The target is a DeoR family transcriptional regulator from Bacillaceae, possibly just one domain of it. The site is a mostly helical surface where hydrophobic side chains lie among polar and acidic ones, and the binder is a nanobody.

Target sequence: MLQEQRHHMIESFLKQQKAVKASELATLLDVSIDTIRRDFEVLEKNGIIKKVHGGAILKQKKILLLINFITIEKLKIWRKSKRLL

Starting nanobody: QVQLQESGGGLVQAGGSLRLSCKASGITRDIDNSTWYRQAPGKERELVALIHPNRGPFTVDSVKGRFTISRDNVQNTVYLEMNNLKPEDTAVYYCNAKDIRRGLSYWGQGTQVTVSS

The two are predicted to dock like this:
Amino acid sequence: MLQEQRHHMIESFLKQQKAVKASELATLLDVSIDTIRRDFEVLEKNGIIKKVHGGAILKQKKILLLINFITIEKLKIWRKSKRLL
Amino acid sequence: QVQLQESGGGLVQAGGSLRLSCKASGITRDIDNSTWYRQAPGKERELVALIHPNRGPFTVDSVKGRFTISRDNVQNTVYLEMNNLKPEDTAVYYCNAKDIRRGLSYWGQGTQVTVSS
């Protein structure tokens, strides 16, 4: 199995299963646990996963939270300026 | 102490459907997951689908939307429902069951699936 194919498999696992341990993937994909750990290093460096104890989860996108914060601050400014009118 | 018997393979035309069965017998209470693998001639065996009692199913992207894995706990049988079959799905399909705590793995004999144009 090529590394690119294996990385795609890991990502697909996490989308469907939410989290996975490195030992579980090593058994399922018939590779060494060190191979999976190296894959997790690459995927984390590329911003695709977050490493957790013994495993990984998909990295969440945080841009929606920032948009909500900016919207709330704009509402506060709008309310303040309306008082002056 | 677990024996797996696959059935349901055969010859089918492209676009057709098959349902594979994997019946487990013996002491099955410690099985953590059940898995389907396939191996085409001259290729490495590859994971197709898995089911765990507590974490729903997984299917690989190449068969997602076409294959469905399920389990009947009363009959100790794992199924692979295969729809919209393609010639590239031609392979021997193997059922596997794992006891992860004991490091044990059980295999069926394989069932041939042949998809013709």

Numbering runs sequentially along each chain, without an antibody scheme. Every structure and every effect on binding described here is computed, not measured.

At the start, the binder's CDR2 lies against target Met9, Phe13, Gln17, Glu24 and Leu28, while CDR3 reaches target Thr27. Each variant changes only the binder and is compared with the baseline, the best design so far.

What happens with tyrosine in place of Arg55 and arginine in place of Gly56 in CDR2, plus threonine in place of Ile100 in CDR3? Predicted binding is stronger, and this becomes the baseline. Arg55 forms a salt bridge with target Glu24. Tyrosine hydrogen-bonds to that residue and the target's Lys21 backbone, and also rests against target Phe13, Gln17, Val20 and Leu28. A ring with a polar tip plausibly suits this mixed surface, though the three changes share the credit. Arg56 keeps the backbone bond to target Gln17, and Thr100 grazes target Thr27.

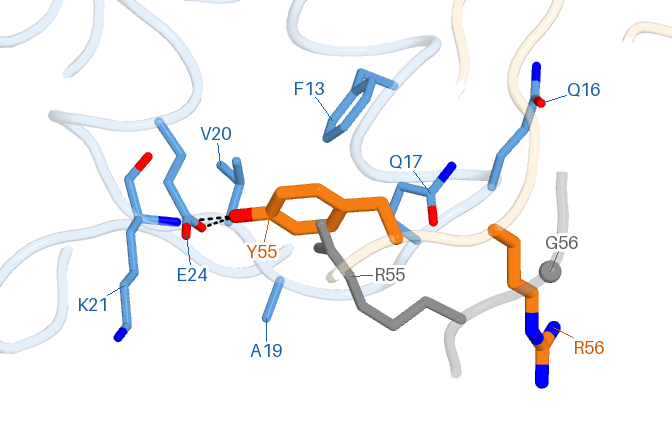
Tyrosine in place of Arg55 and arginine in place of Gly56, with old side chains gray, new ones orange, and target residues including Phe13, Gln17 and Glu24 blue. Here and below, any dashes link polar atoms that lie close in one sampled model; the description keeps to bonds found in a majority of the models.

How about serine in place of Leu50 in CDR2, lysine in place of Arg56 and isoleucine in place of Thr100? The predicted loss is large. Leu50 touches target Phe13 and Leu28, whereas serine reaches only Leu28, probably leaving the hydrophobic patch poorly covered. Lys56 preserves the backbone bond, and Ile100 leans on target Thr27.

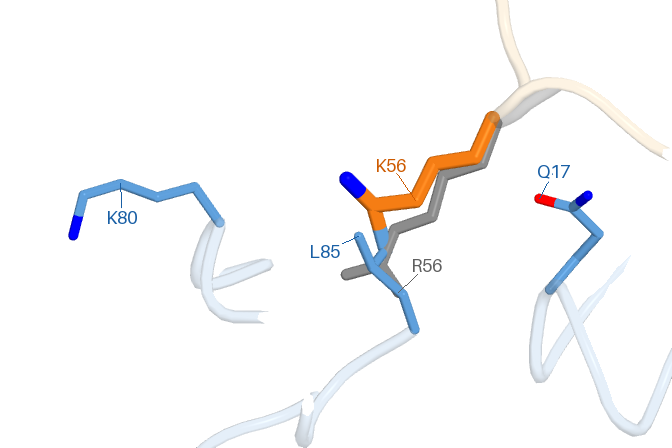
Lysine in place of Arg56, with target Gln17, Lys80 and Leu85.

What comes of serine in place of Asn33 in CDR1, isoleucine in place of Leu50 and glycine in place of Lys98 in CDR3? The combination is expected to help, and all three changes carry forward. Ile50 keeps both hydrophobic contacts, Ser33 eases away from target Leu28, and Gly98 replaces a lysine that only skims the target. The binder's Thr35 now meets target Leu28, and its Tyr37 bonds to the target's Leu29 backbone, so smaller side chains may let the surfaces settle together.

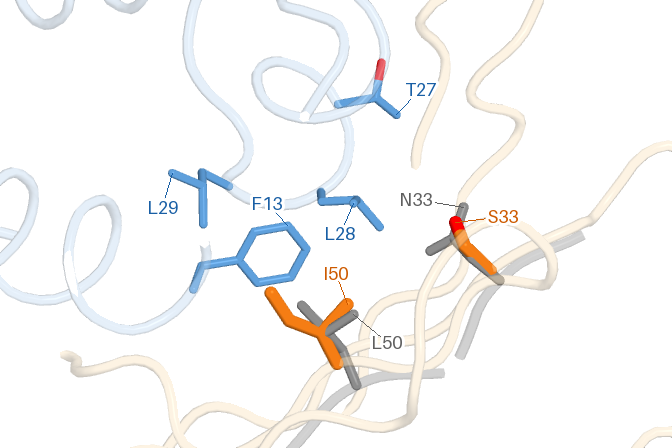
Isoleucine in place of Leu50 and serine in place of Asn33, with target Phe13, Thr27, Leu28 and Leu29.

What follows from leucine in place of Ile50 and threonine in place of His52 in CDR2, with arginine in place of Gly103 in CDR3? Predicted binding is much weaker, and the nanobody sits differently. Position 50 loses target Phe13, position 52 moves from target Leu28 to Asp30, and Arg103 merely brushes target Leu2. Disturbing two contacts with Leu28 together may unseat the loop.

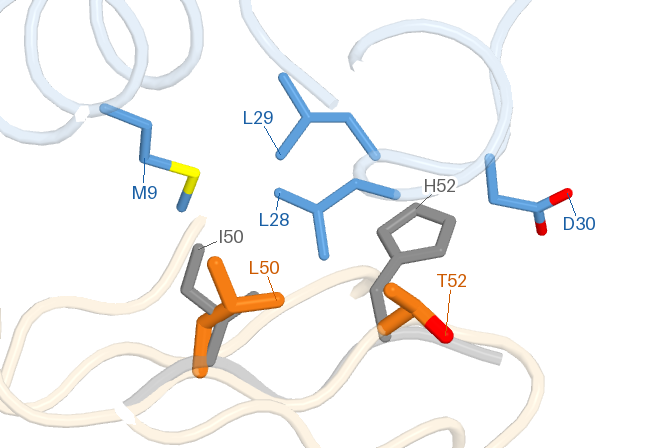
Leucine in place of Ile50 and threonine in place of His52, with target Met9, Leu28, Leu29 and Asp30.

What does phenylalanine in place of Ser105 do in CDR3? It is predicted to weaken binding sharply, leaving no reliable binding arrangement. Serine hydrogen-bonds to target Asp30. Phenylalanine's side chain cannot, and a nonpolar ring is probably a poor neighbor for that carboxylate.

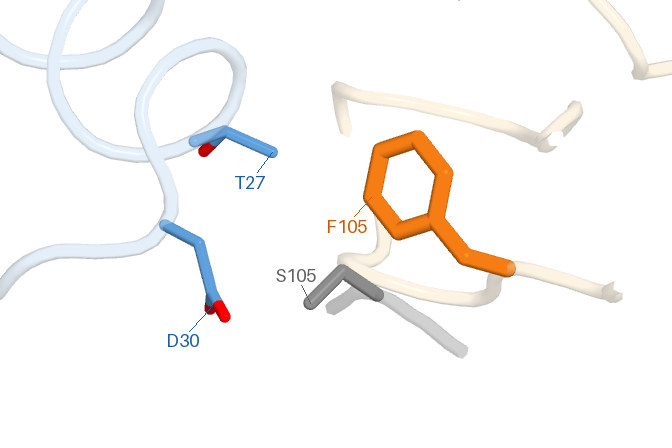
Phenylalanine in place of Ser105, with target Thr27 and Asp30.

And glutamate in place of Ser33? The predicted effect is strongly negative, with no trustworthy placement of the binder. Serine only grazes target Leu28, so a longer, charged side chain may crowd that leucine or be repelled by nearby target Glu24.

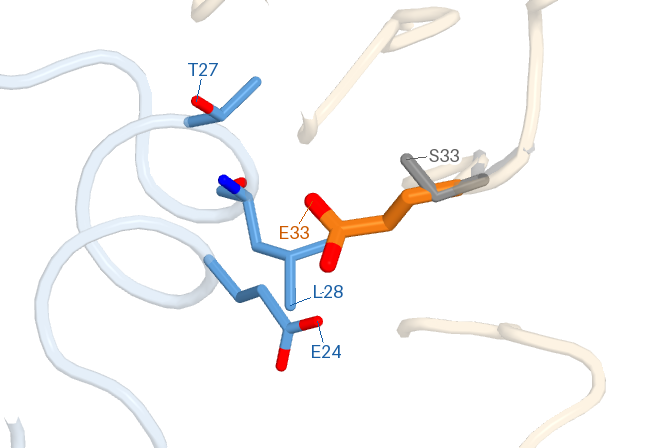
Glutamate in place of Ser33, overlaid on the baseline pose with target Glu24, Thr27 and Leu28.

How does glycine in place of Ser33 fare? It brings a predicted gain and becomes the baseline. Position 33 still only skims target Leu28, but its neighbors adjust: the binder's Thr35 trades packing against that leucine for a bond to its backbone, His52 reaches target Glu24, and framework Leu47 meets target Met1. Removing the side chain seems to make room for a better fit.

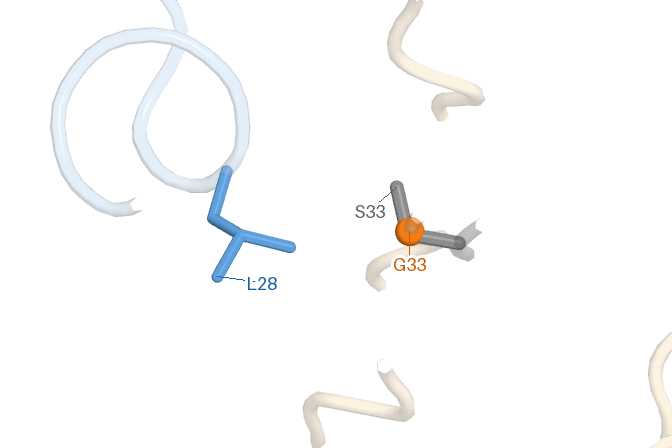
Glycine in place of Ser33, with target Leu28.

What about arginine in place of Tyr55? This is expected to hurt badly, and the complex cannot be modelled with confidence. Although arginine pairs with target Glu24 in the starting design, its charge apparently cannot replace tyrosine's contacts with target Phe13 and Val20 and its bond to the Lys21 backbone.

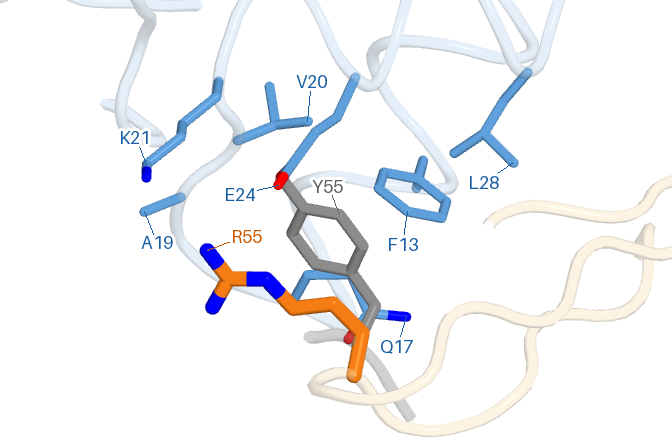
Arginine in place of Tyr55, overlaid on the baseline pose with target Phe13, Val20, Lys21 and Glu24.

What is the effect of serine in place of Asn54 in CDR2? Predicted binding is about the same, and the baseline stays. Asparagine's hydrogen bond to target Glu24 gives way to a faint contact. That bond seems dispensable, perhaps because the binder's Tyr55 also engages the glutamate.

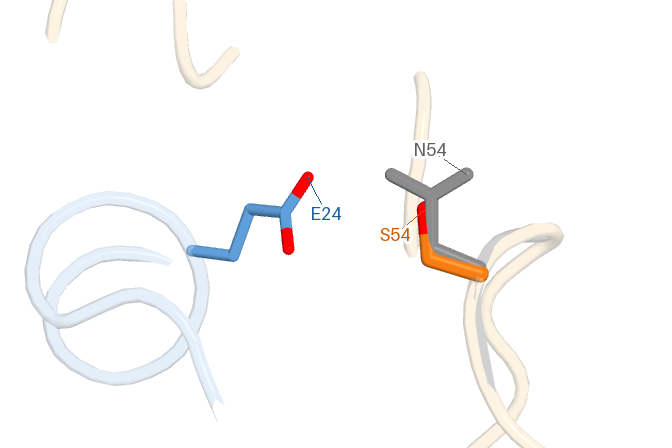
Serine in place of Asn54, with target Glu24.

How does CDR2 take leucine in place of Ile51, lysine in place of Tyr55 and isoleucine in place of Phe58? The result is a large predicted loss and a different pose. Lys55 forms a salt bridge with target Asp30, abandoning tyrosine's site. Position 58 leaves target Met9, Ser12 and Phe13 for Leu28, while Leu51 makes no lasting contact. The new ion pair apparently cannot make up for two lost aromatic rings.

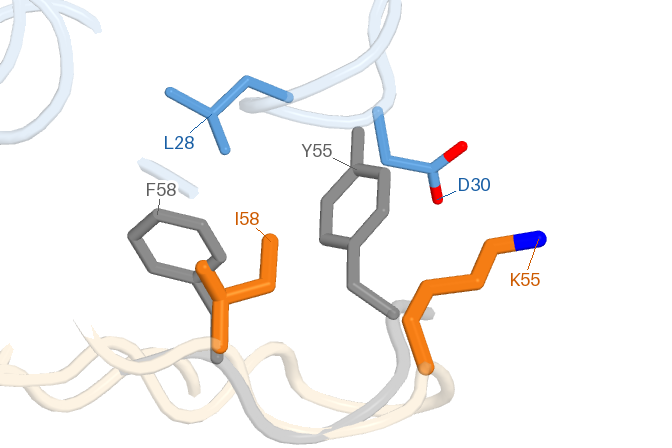
Lysine in place of Tyr55 and isoleucine in place of Phe58, with target Leu28 and Asp30.

What does lysine in place of Pro57 bring to CDR2? Predicted binding is far weaker, and the binder shifts position. Proline's backbone bonds to target Gln16, whereas lysine has no stable contact. Proline's rigidity may hold the loop in shape between the binder's Tyr55 and Phe58.

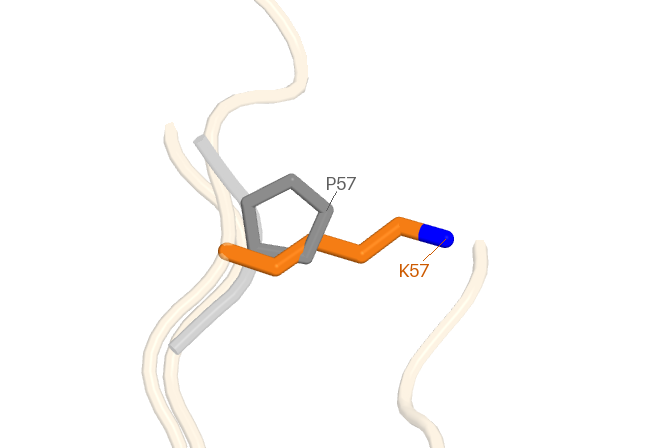
Lysine in place of Pro57, with no target residue near enough to draw.

What results from serine in place of Gly33, leucine in place of Ile50 and glycine in place of Asn54? The predicted effect is negative. Leu50 retains target Phe13 and Leu28, but Gly54 loses target Glu24, and the contacts gained with Gly33 disappear. Restoring serine probably contributes, since the opposite change alone is predicted to help.

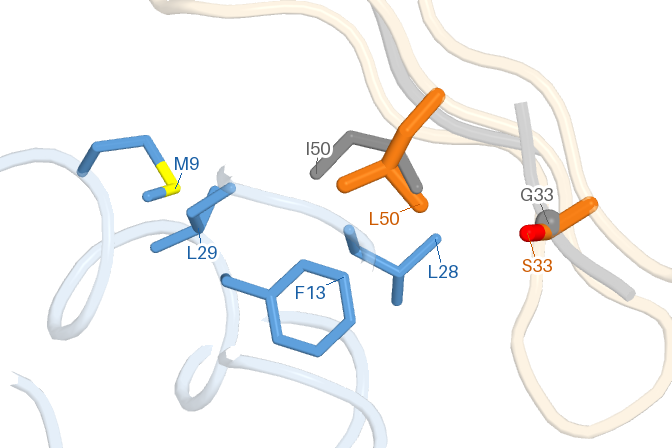
Leucine in place of Ile50 and serine in place of Gly33, with target Met9, Phe13, Leu28 and Leu29.

And isoleucine in place of Thr100 on its own? It is predicted to weaken binding. In this baseline, threonine sits against target Ser23 and Glu24 and hydrogen-bonds to Thr27. Isoleucine keeps only the Glu24 contact, suggesting that this polar edge favors a hydroxyl.

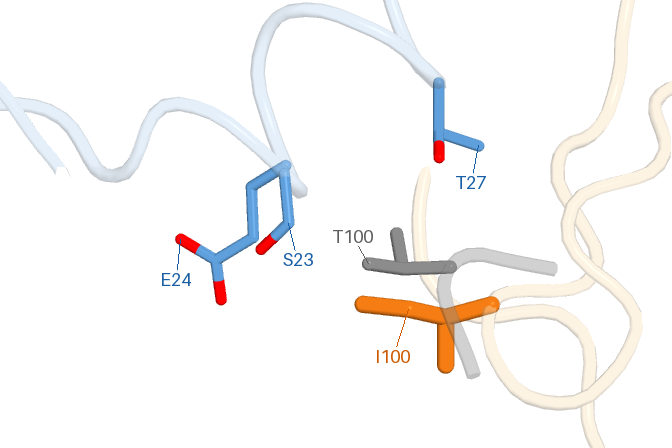
Isoleucine in place of Thr100, with target Ser23, Glu24 and Thr27.

How do lysine in place of Thr35 in CDR1, tyrosine in place of Ile51 and valine in place of Phe58 fare together? They give a large predicted loss, with no dependable pose. Thr35 bonds to the target's Leu28 backbone, Ile51 grazes that residue, and Phe58 covers target Met9, Ser12 and Phe13. Added bulk near Leu28 and reduced coverage of Phe13 could each be responsible.

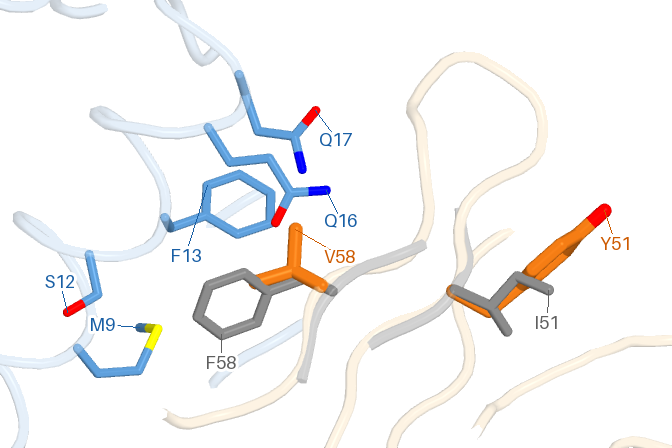
Valine in place of Phe58 and tyrosine in place of Ile51, overlaid on the baseline pose with target Met9, Ser12 and Phe13.

What of leucine in place of Ile51, asparagine in place of His52 and leucine in place of Phe58? Predicted binding falls steeply, and the binder's placement is uncertain. This removes the histidine ring from target Glu24 and Leu28 and the phenyl ring from target Met9 and Phe13. Smaller side chains may not span those surfaces, though no change is isolated.

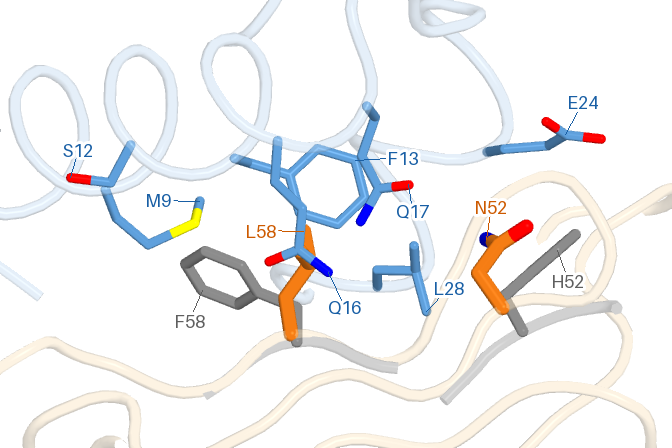
Leucine in place of Phe58 and asparagine in place of His52, overlaid on the baseline pose with target Met9, Phe13, Glu24 and Leu28.

How does CDR3 respond to tyrosine in place of Thr100, histidine in place of Leu104 and histidine in place of Ser105? The set is expected to hurt considerably. His105 keeps a bond to target Asp30 and adds one to the Thr27 backbone, but Tyr100 and His104 make no steady contact. The binder's Thr35 and Tyr37 also lose their bonds to the target's backbone, which may outweigh the addition.

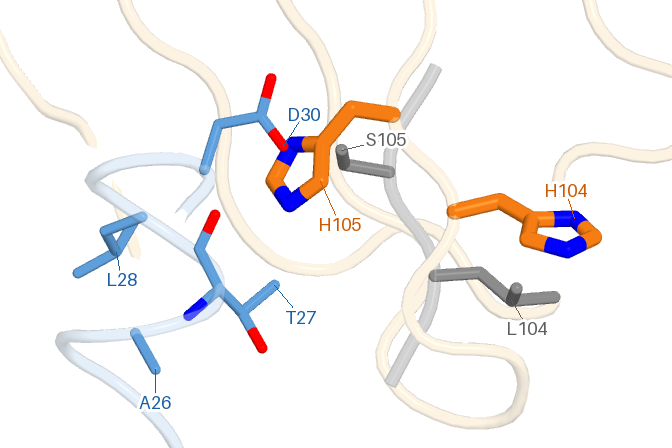
Histidine in place of Ser105 and of Leu104, with target Ala26, Thr27, Leu28 and Asp30.

What happens with tyrosine in place of each of Gly33, His52 and Arg56? The predicted effect is strongly negative. All three rings find contacts: Tyr33 with target Thr27 and Leu28, Tyr52 with target Glu24 and Leu28, and Tyr56 with target Gln16. The binder's Thr35 bond and its contacts with target Met1 and Leu2 rearrange or vanish. The contacts do not fully explain the result, though bulk at position 33 is a plausible cause.

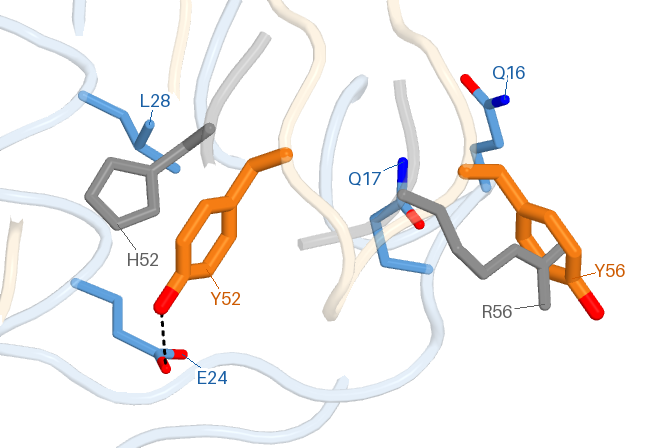
Tyrosine in place of His52 and of Arg56, with target Gln16, Gln17, Glu24 and Leu28.

What comes of serine in place of Asp32 in CDR1, asparagine in place of His52 and alanine in place of Tyr55? Predicted binding is much weaker, in a different pose. Ser32 leaves target Glu24 to bond with Gln5 and the Leu2 backbone, Asn52 makes only glancing contacts, and Ala55 lands on target Asp30. Without the two rings, CDR2 seems to lose its footing.

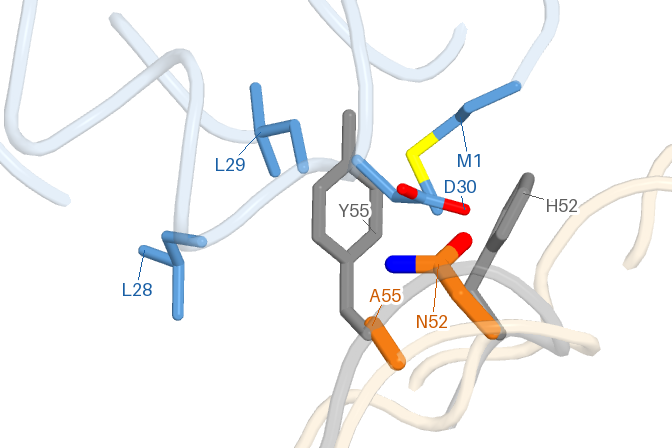
Alanine in place of Tyr55 and asparagine in place of His52, with target Met1, Leu28, Leu29 and Asp30.

The best design overall carries Gly33, Ile50, Tyr55, Arg56, Gly98 and Thr100. Its interface is confidently modelled, and its predicted binding is far stronger than the starting nanobody's.

Final nanobody: QVQLQESGGGLVQAGGSLRLSCKASGITRDIDGSTWYRQAPGKERELVAIIHPNYRPFTVDSVKGRFTISRDNVQNTVYLEMNNLKPEDTAVYYCNAGDTRRGLSYWGQGTQVTVSS

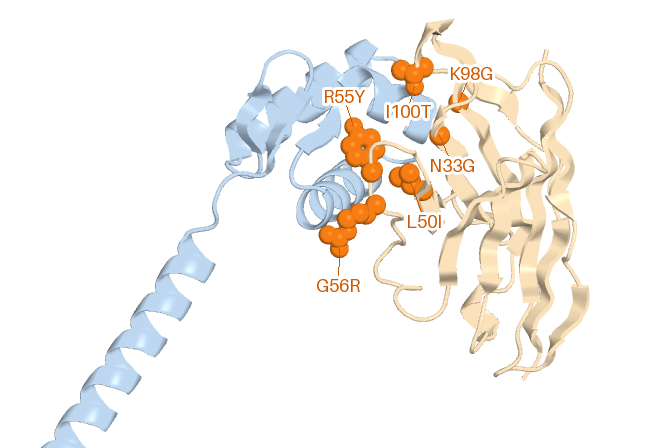
The whole final complex, with the target pale blue, the binder pale orange and side chains that differ from the start as orange spheres.

For this target, the predictions favor a CDR2 that covers its hydrophobic patch: tyrosine at binder position 55, reaching target Phe13, Val20, Lys21 and Glu24, with proline at 57 to shape the loop. They also support a branched hydrophobic residue at 50, histidine at 52 and phenylalanine at 58, although these are tested only in combinations. Around that core they favor glycine at 33, hydroxyls at 100 and 105 for target Thr27 and Asp30, and keeping the bonds from binder Thr35 and Tyr37 to the target's backbone. Position 54 tolerates serine. They disfavor bulk or negative charge at 33, nonpolar side chains at 100 and 105, and trading CDR2's rings for charged or smaller residues.